Designing a nanobody against a MerR family regulator

The starting design is a 118-residue nanobody that sits against a largely helical surface of its target, a MerR family DNA-binding transcriptional regulator from Actinomycetes. All structures and binding effects described here are computed predictions, not laboratory measurements.

The target, possibly one domain of the full protein: MTGLLSIGEFATVTHLSVKTLRHYHEAGLLTPERVDPHSGYRYYSADQIPTAQVIRRFRDLDMPVPEVRRLLAADVGDRGALIADHLALLQRRLAATSEAVGTLQRLLEPAPRPLDVVYRHEPAAG

The starting binder: QVQLVESGGGLVQPGGSLRLSCAASGFTFENYLMNWYRQVPGQGLEWVTSIFGGGLTFYADSVKGRFTVSRDNPKSTVSLQMNSLKPEDTGVYYCMANKLLEPGSNHWGQGTQVTVSS

Backbone model:
Amino acid sequence: MTGLLSIGEFATVTHLSVKTLRHYHEAGLLTPERVDPHSGYRYYSADQIPTAQVIRRFRDLDMPVPEVRRLLAADVGDRGALIADHLALLQRRLAATSEAVGTLQRLLEPAPRPLDVVYRHEPAAG
Amino acid sequence: QVQLVESGGGLVQPGGSLRLSCAASGFTFENYLMNWYRQVPGQGLEWVTSIFGGGLTFYADSVKGRFTVSRDNPKSTVSLQMNSLKPEDTGVYYCMANKLLEPGSNHWGQGTQVTVSS
């Protein structure tokens, strides 16, 4: 299976920017199938689309480029540990964010309403 | 010796369903990313979906919500359930196995024809 895609075509089909693809090449995360030795122009293979999609998914989850690289190179068992480590990090960030949201919500809340409104909606004991 | 054999292709009406299967041998199946590609007449190969050994899946936008990939590691098979088929889904579907970051690891099947037509 052959056929090369320009960096622009590959960016379109993978929903990545050209800038991002250049960064991934420089970081050794996703290397073009061919680089023109004269112009330096980058060409990708359709075979590389799954790799790009996996990278995109983990990057969207805030996994740093070096960690994504290790994850892609790892065996199945080692991959689970790397994902678990990142999950733990995200859980800590979620807890911190939730605390911050709660603090902000308390600052925006009005004074409690009078209890009389509650009694108006409940049956009175005789 | 590595082999990938696709099956389950055929003719189906628009809106119909097909289930493709790919039987693999000759490598440690659970360590490979399993992929489906299709070749549409007059166009190049199009990536369709991928599934990791642990079950994490990725889909092309054009098939998300309609196609479901699954794998059975003990049986060394990957399956593609294709629902709500459209004429633009017509093509030869290929199973491909690879290890990411290992360029020489790509293994391709022979393909199975899917035709969506009234």

Residues are numbered sequentially along each chain, not by an antibody scheme. In the binder's framework, Tyr37 hydrogen bonds to the backbone of target Ala46, and Trp47 rests on target Ile49 and Gln53. Tyr37 and CDR1 residue Asn35 both meet target Pro50. In CDR2, Phe52 touches target Val54, while Phe58 lies across target Gln53, Val54 and Arg57. In CDR3, Leu100 and Leu101 gather around target Leu72, and Asn106 hydrogen bonds to target Asp47. Each mutant is made from, and compared with, the best design so far, called the parent.

Does F52K, in CDR2, compromise binding relative to the parent?

Result: Yes, it is predicted to. Binder Phe52 rests on target Val54, whereas the lysine mutant cannot be placed reliably on the target. A charge is probably a poor fit beside this nonpolar side chain, and the parent stays.

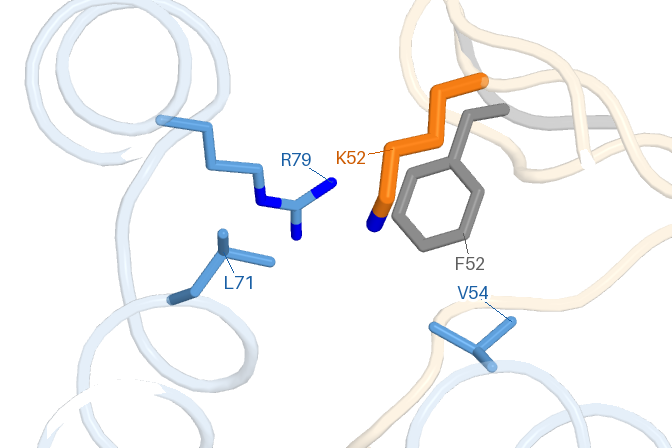
F52K beside target Val54, Leu71 and Arg79, with the old side chain in gray, the new one in orange and target residues in blue. The close-ups each come from a single predicted structure, whose polar contacts are dashed; only those that persist from model to model count as bonds in the text.

What would you predict for complex formation with F58D, also in CDR2?

Result: Complex formation is predicted to be disfavored. Aspartate might seem a good partner for target Arg57, but it cannot cover target Gln53, Val54 and Arg57 as the ring does. That loss is a likely cause, though the mutant has no dependable pose to inspect.

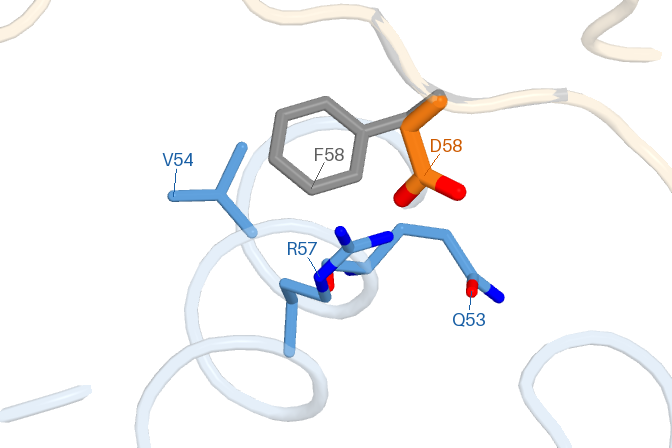
F58D laid onto the parent's pose, with target Gln53, Val54 and Arg57.

Suppose L33M is introduced into CDR1. What happens to binding?

Result: It is predicted to improve greatly. Binder Leu33 only grazes target Pro50, while methionine settles against both Pro50 and Val54, probably because its unbranched chain reaches farther. Elsewhere, binder Asn31 gains a hydrogen bond to the backbone of target Val76, and binder Lys99 a salt bridge with target Asp75. This mutant becomes the parent.

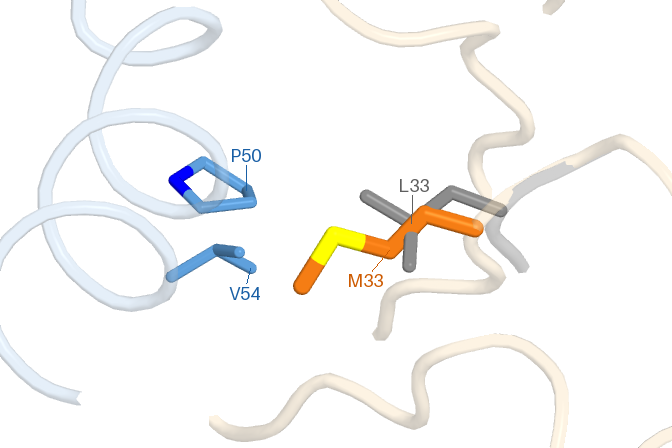
L33M with target Pro50 and Val54.

Does F52L/N106A, spanning CDR2 and CDR3, weaken the interaction?

Result: No, the modelled interaction tightens. In the current parent, Phe52 contacts target Val54, Phe58 and Arg79, but leucine merely brushes Val54. Binder Ala106 lies against target Asp47 without the asparagine's hydrogen bond. Binder Tyr94 picks up target Met1, while binder Met33 leaves Val54 and hydrogen bonds to target Val76 and His15 disappear. With so much contact lost, the gain has no clear explanation, and neither edit can be credited alone. Both are carried forward.

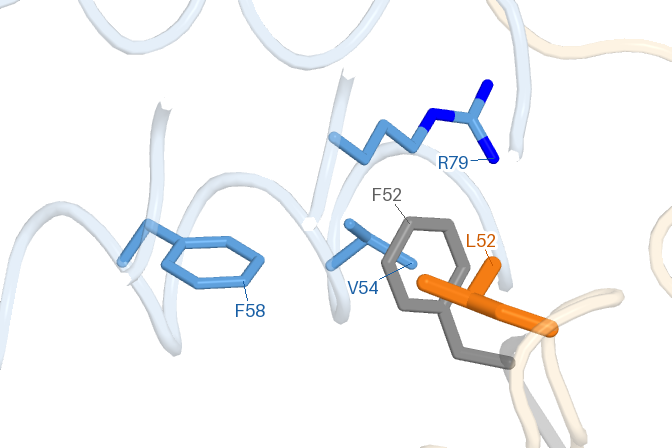
F52L with target Val54, Phe58 and Arg79.

Does the CDR2 mutant T57E/F58E outperform the parent at binding?

Result: No, it is predicted to underperform, and it takes a different pose. Binder Thr57 makes a backbone hydrogen bond to target Arg57, whereas Glu57 finds no lasting partner. Binder Glu58 trades the ring's packing for salt bridges with target Arg56 and Arg57, but lies near the like charge of target Asp60. The new bridges apparently do not make up for these costs.

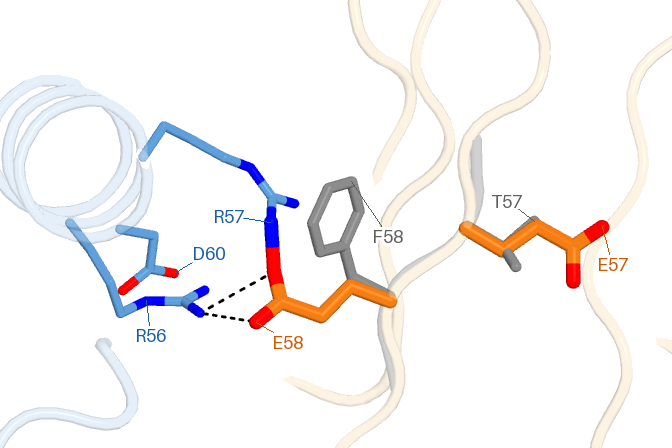
T57E/F58E with target Arg56, Arg57 and Asp60, the parent laid onto the mutant's pose.

Does F58Y compromise binding relative to the parent?

Result: Yes, predicted binding suffers. Tyrosine covers target Gln53, Val54 and Arg57 just as phenylalanine does, so the contacts do not explain the difference. Its added hydroxyl may be costly to take out of water here. The parent keeps Phe58.

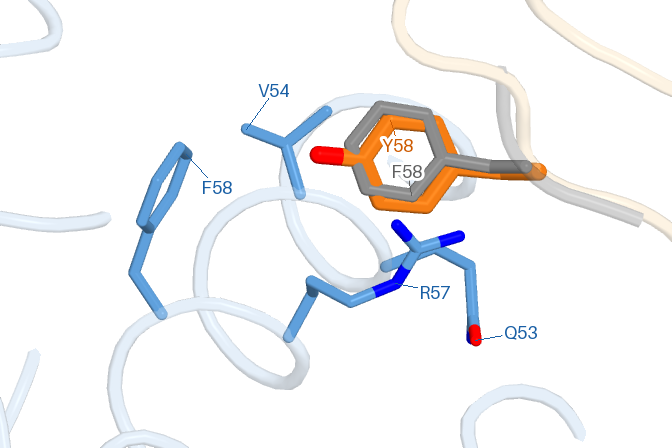
F58Y with target Gln53, Val54, Arg57 and Phe58.

How would you expect L101I, in CDR3, to affect complex formation?

Result: It is predicted to leave complex formation about the same. Both side chains lie against target Leu72 and Ala73, suggesting that this nonpolar patch accepts either branching pattern. With no clear gain, the parent retains Leu101.

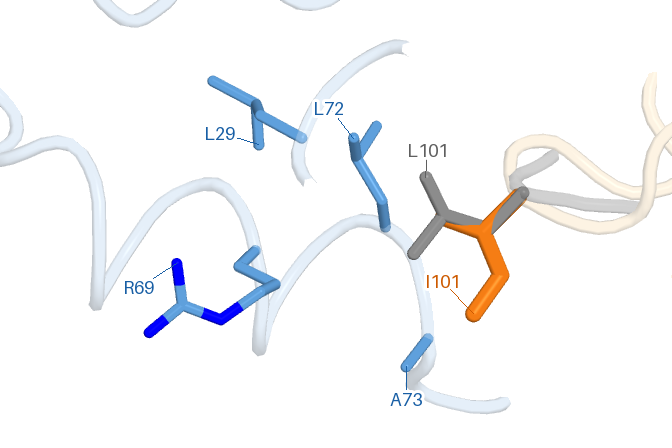
L101I with target Leu29, Arg69, Leu72 and Ala73.

Suppose G54A is made in CDR2. What happens to binding?

Result: It is expected to weaken. Glycine and alanine both only skim target Val76, so the added methyl group earns no real packing. The contacts give no reason for the decline, and the edit is dropped.

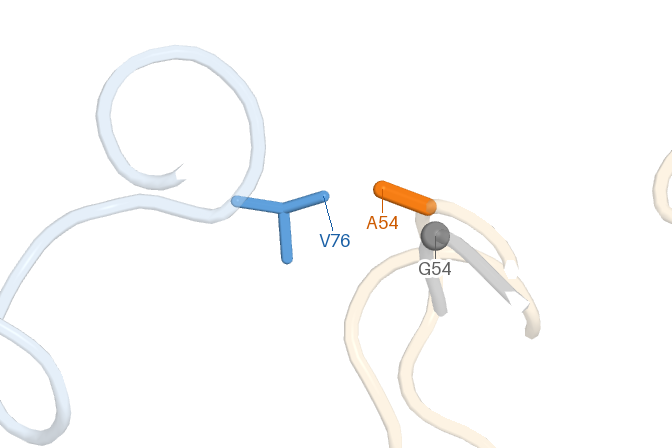
G54A with target Val76.

Does L52S weaken the interaction between binder and target?

Result: Yes, the computed interaction weakens. Binder Leu52 lightly touches target Val54, and serine holds no steady contact. Its neighbors shift as well: binder Tyr37 leaves target Pro50, binder Leu100 leaves target Leu72, and binder Leu56 moves from target Phe58 to Arg57, although Met33 regains target Val54 and the hydrogen bond to target His15 returns. Together with the lysine mutant, this suggests that binder position 52 suits a nonpolar side chain even when it makes little direct contact.

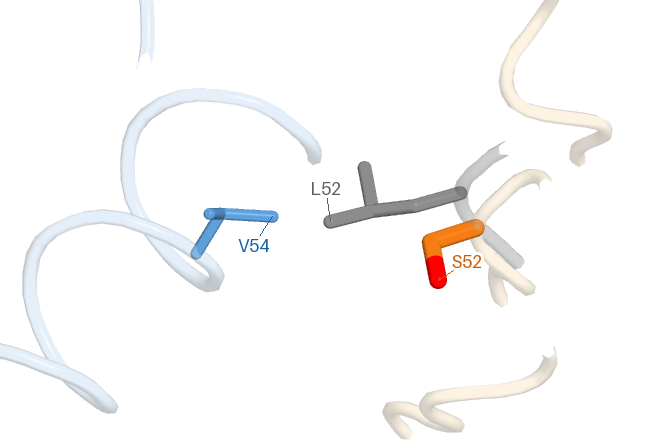
L52S with target Val54.

Does F58M/N98D, in CDR2 and CDR3, outperform the parent?

Result: No, its predicted binding is far worse. The contacts hardly change: binder Met58 meets the same target residues as the ring, and binder Asp98, like asparagine, just reaches target Asp47 and Thr51. Repulsion between the aspartates is plausible, as is a cost for losing the flat ring, but this mutant cannot separate them.

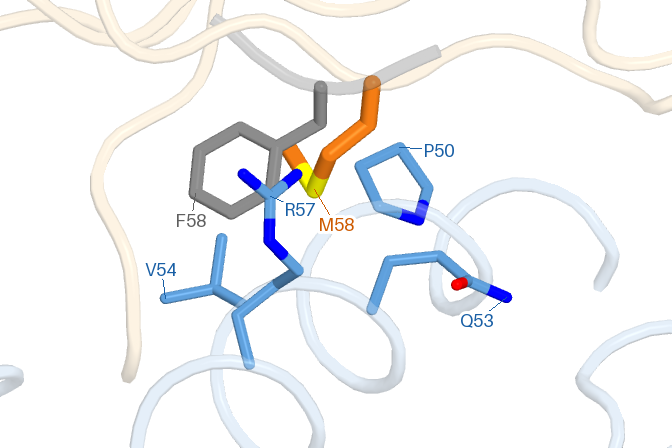
F58M with target Pro50, Gln53, Val54 and Arg57.

Does G54L compromise binding relative to the parent?

Result: No, it is predicted to roughly match the parent, which stays. Leucine makes fuller contact with target Val76 than glycine does, while binder Tyr94 loses target Met1. Since leucine is tolerated, simple lack of room is unlikely to explain the earlier alanine result. Perhaps replacing flexible glycine has a cost that leucine's packing repays.

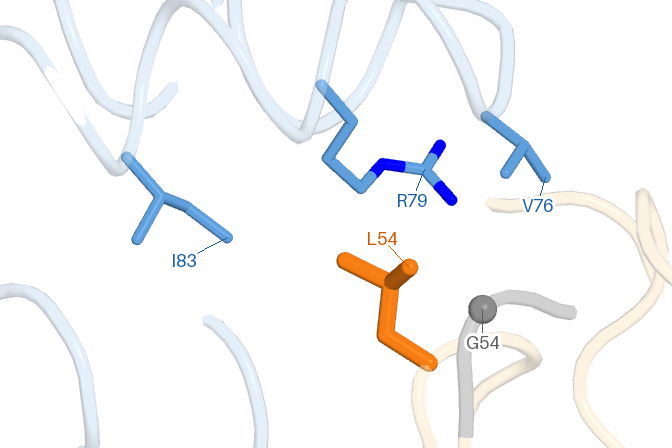
G54L with target Val76, Arg79 and Ile83.

What is your prediction for complex formation with N35E/N98I, in CDR1 and CDR3?

Result: It is predicted to be strongly disfavored. Binder Glu35 largely loses the asparagine's contact with target Pro50, while Ile98 moves onto that proline. Binder Tyr37 loses its hydrogen bond to target Ala46 and its packing against Ala46 and Pro50. New contacts made by binder Met33, Trp47 and Phe58 evidently do not compensate. Disturbing Tyr37 may be the main cost, and either edit could be responsible.

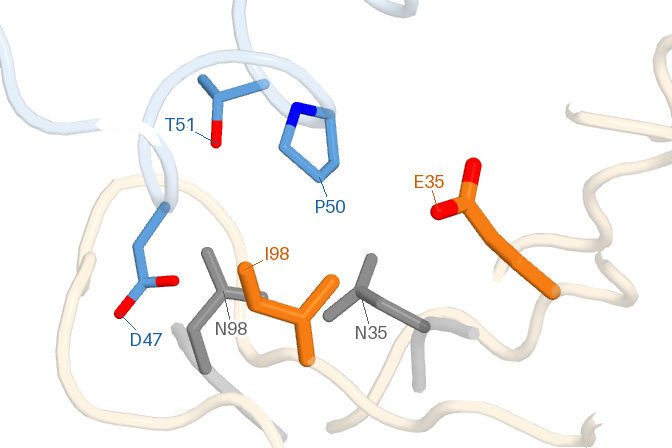
N35E/N98I with target Asp47, Pro50 and Thr51.

Suppose L100V is introduced into CDR3. How does binding respond?

Result: It is predicted to improve. Binder Leu100 touches target Thr51, Val54 and Leu72, and valine keeps only Leu72. Elsewhere, however, binder Trp47 reaches target Arg57, the backbone of binder Tyr59 hydrogen bonds to that arginine, and binder Phe58 takes over from Leu56 against target Phe58. The shorter side chain may let the rest of the binder seat more closely. This mutant becomes the parent.

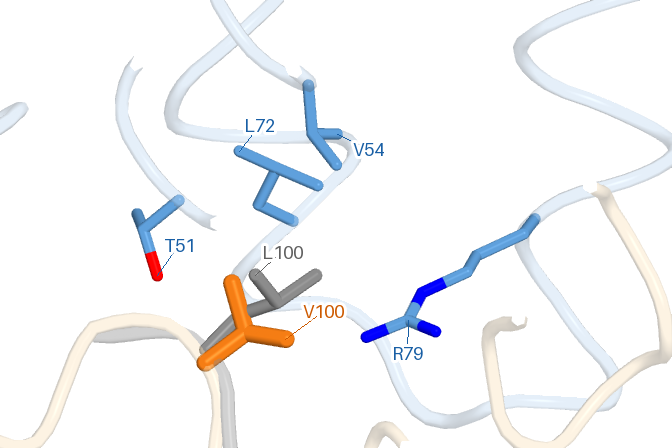
L100V with target Thr51, Val54, Leu72 and Arg79.

Does G53L/F58K, in CDR2, weaken the interaction?

Result: Yes, the predicted weakening is large. In the parent, Gly53 grazes target Val76, and Phe58 lies against target Val54, Arg57 and Phe58. The mutant has no trustworthy pose. Lysine would remove the ring and put a positive charge near target Arg57, and leucine might crowd the loop, but their shares are unknown.

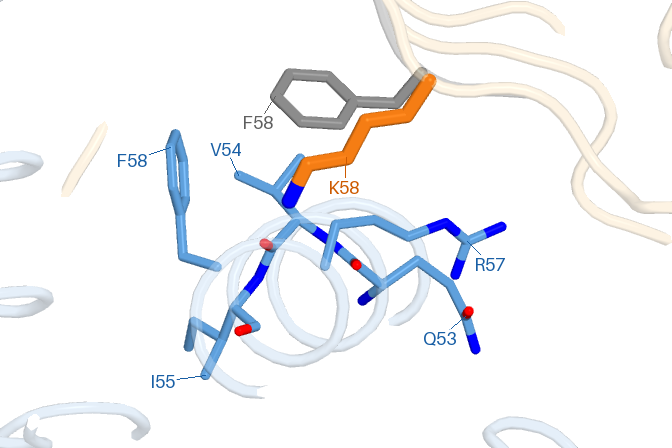
F58K laid onto the parent's pose, with target Gln53, Val54, Ile55, Arg57 and Phe58.

Does G54I/A106K, in CDR2 and CDR3, outperform the parent?

Result: No, it is predicted to bind less well. Binder Ile54 reaches target Arg79, where glycine only skims Val76, and binder Lys106 adds a salt bridge to the existing contact with target Asp47. Binder Glu30 and Asn31 also gain contacts around target Asp75 and Val76. Yet the contacts with target Arg57 and Phe58 that arrived with L100V are lost, which may outweigh these gains. The parent stays.

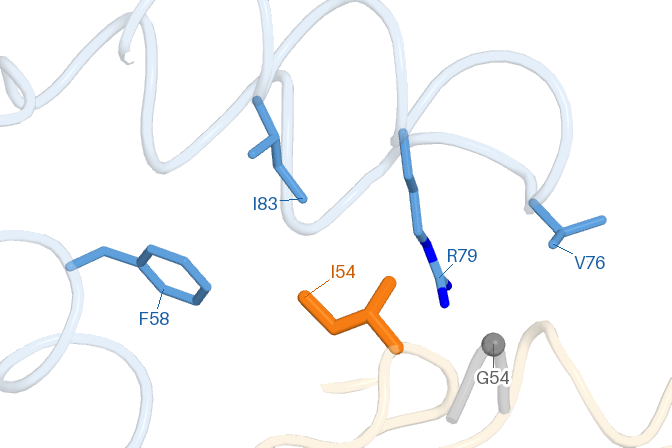
G54I with target Phe58, Val76, Arg79 and Ile83.

The best design overall carries L33M/F52L/L100V/N106A. Its interface is modelled with confidence, and it is predicted to bind far better than the start.

Its sequence: QVQLVESGGGLVQPGGSLRLSCAASGFTFENYMMNWYRQVPGQGLEWVTSILGGGLTFYADSVKGRFTVSRDNPKSTVSLQMNSLKPEDTGVYYCMANKVLEPGSAHWGQGTQVTVSS

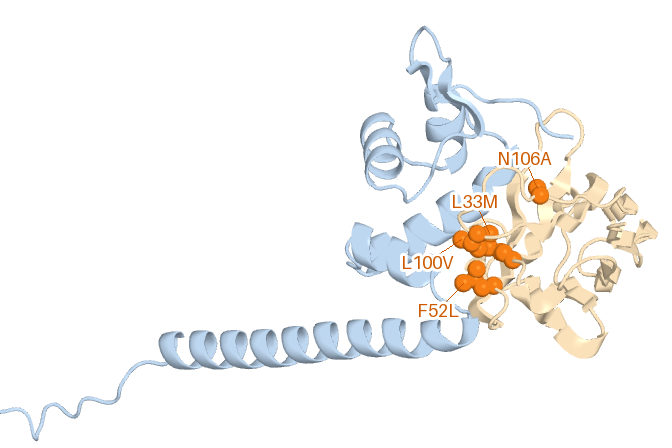
The whole final complex, with the target in pale blue, the binder in pale orange and the side chains that differ from the start as orange spheres.

The predictions favor a binder that covers the target's helical surface from Ala46 to Phe58 with mostly nonpolar and aromatic side chains. Around target Pro50, they favor methionine at binder position 33, alongside the original Asn35 and Tyr37, with the tyrosine's hydrogen bond to target Ala46 intact. Around target Arg57, the interface rests on binder Trp47, Phe58 and the backbone of Tyr59. Every mutant replacing binder Phe58 fares worse, although only aspartate and tyrosine are tested alone.

Toward target Leu72, the predictions favor valine over leucine at binder position 100 and accept leucine or isoleucine at 101. Binder Leu52 and Ala106 are favored as a pair, and nothing tried improves on binder Gly54. The predictions argue against polar or charged side chains at binder positions 52 and 58 and, less certainly because those edits come in pairs, against acids at 35 and 98. Here they favor preserving well-fitted packing over adding salt bridges at its expense.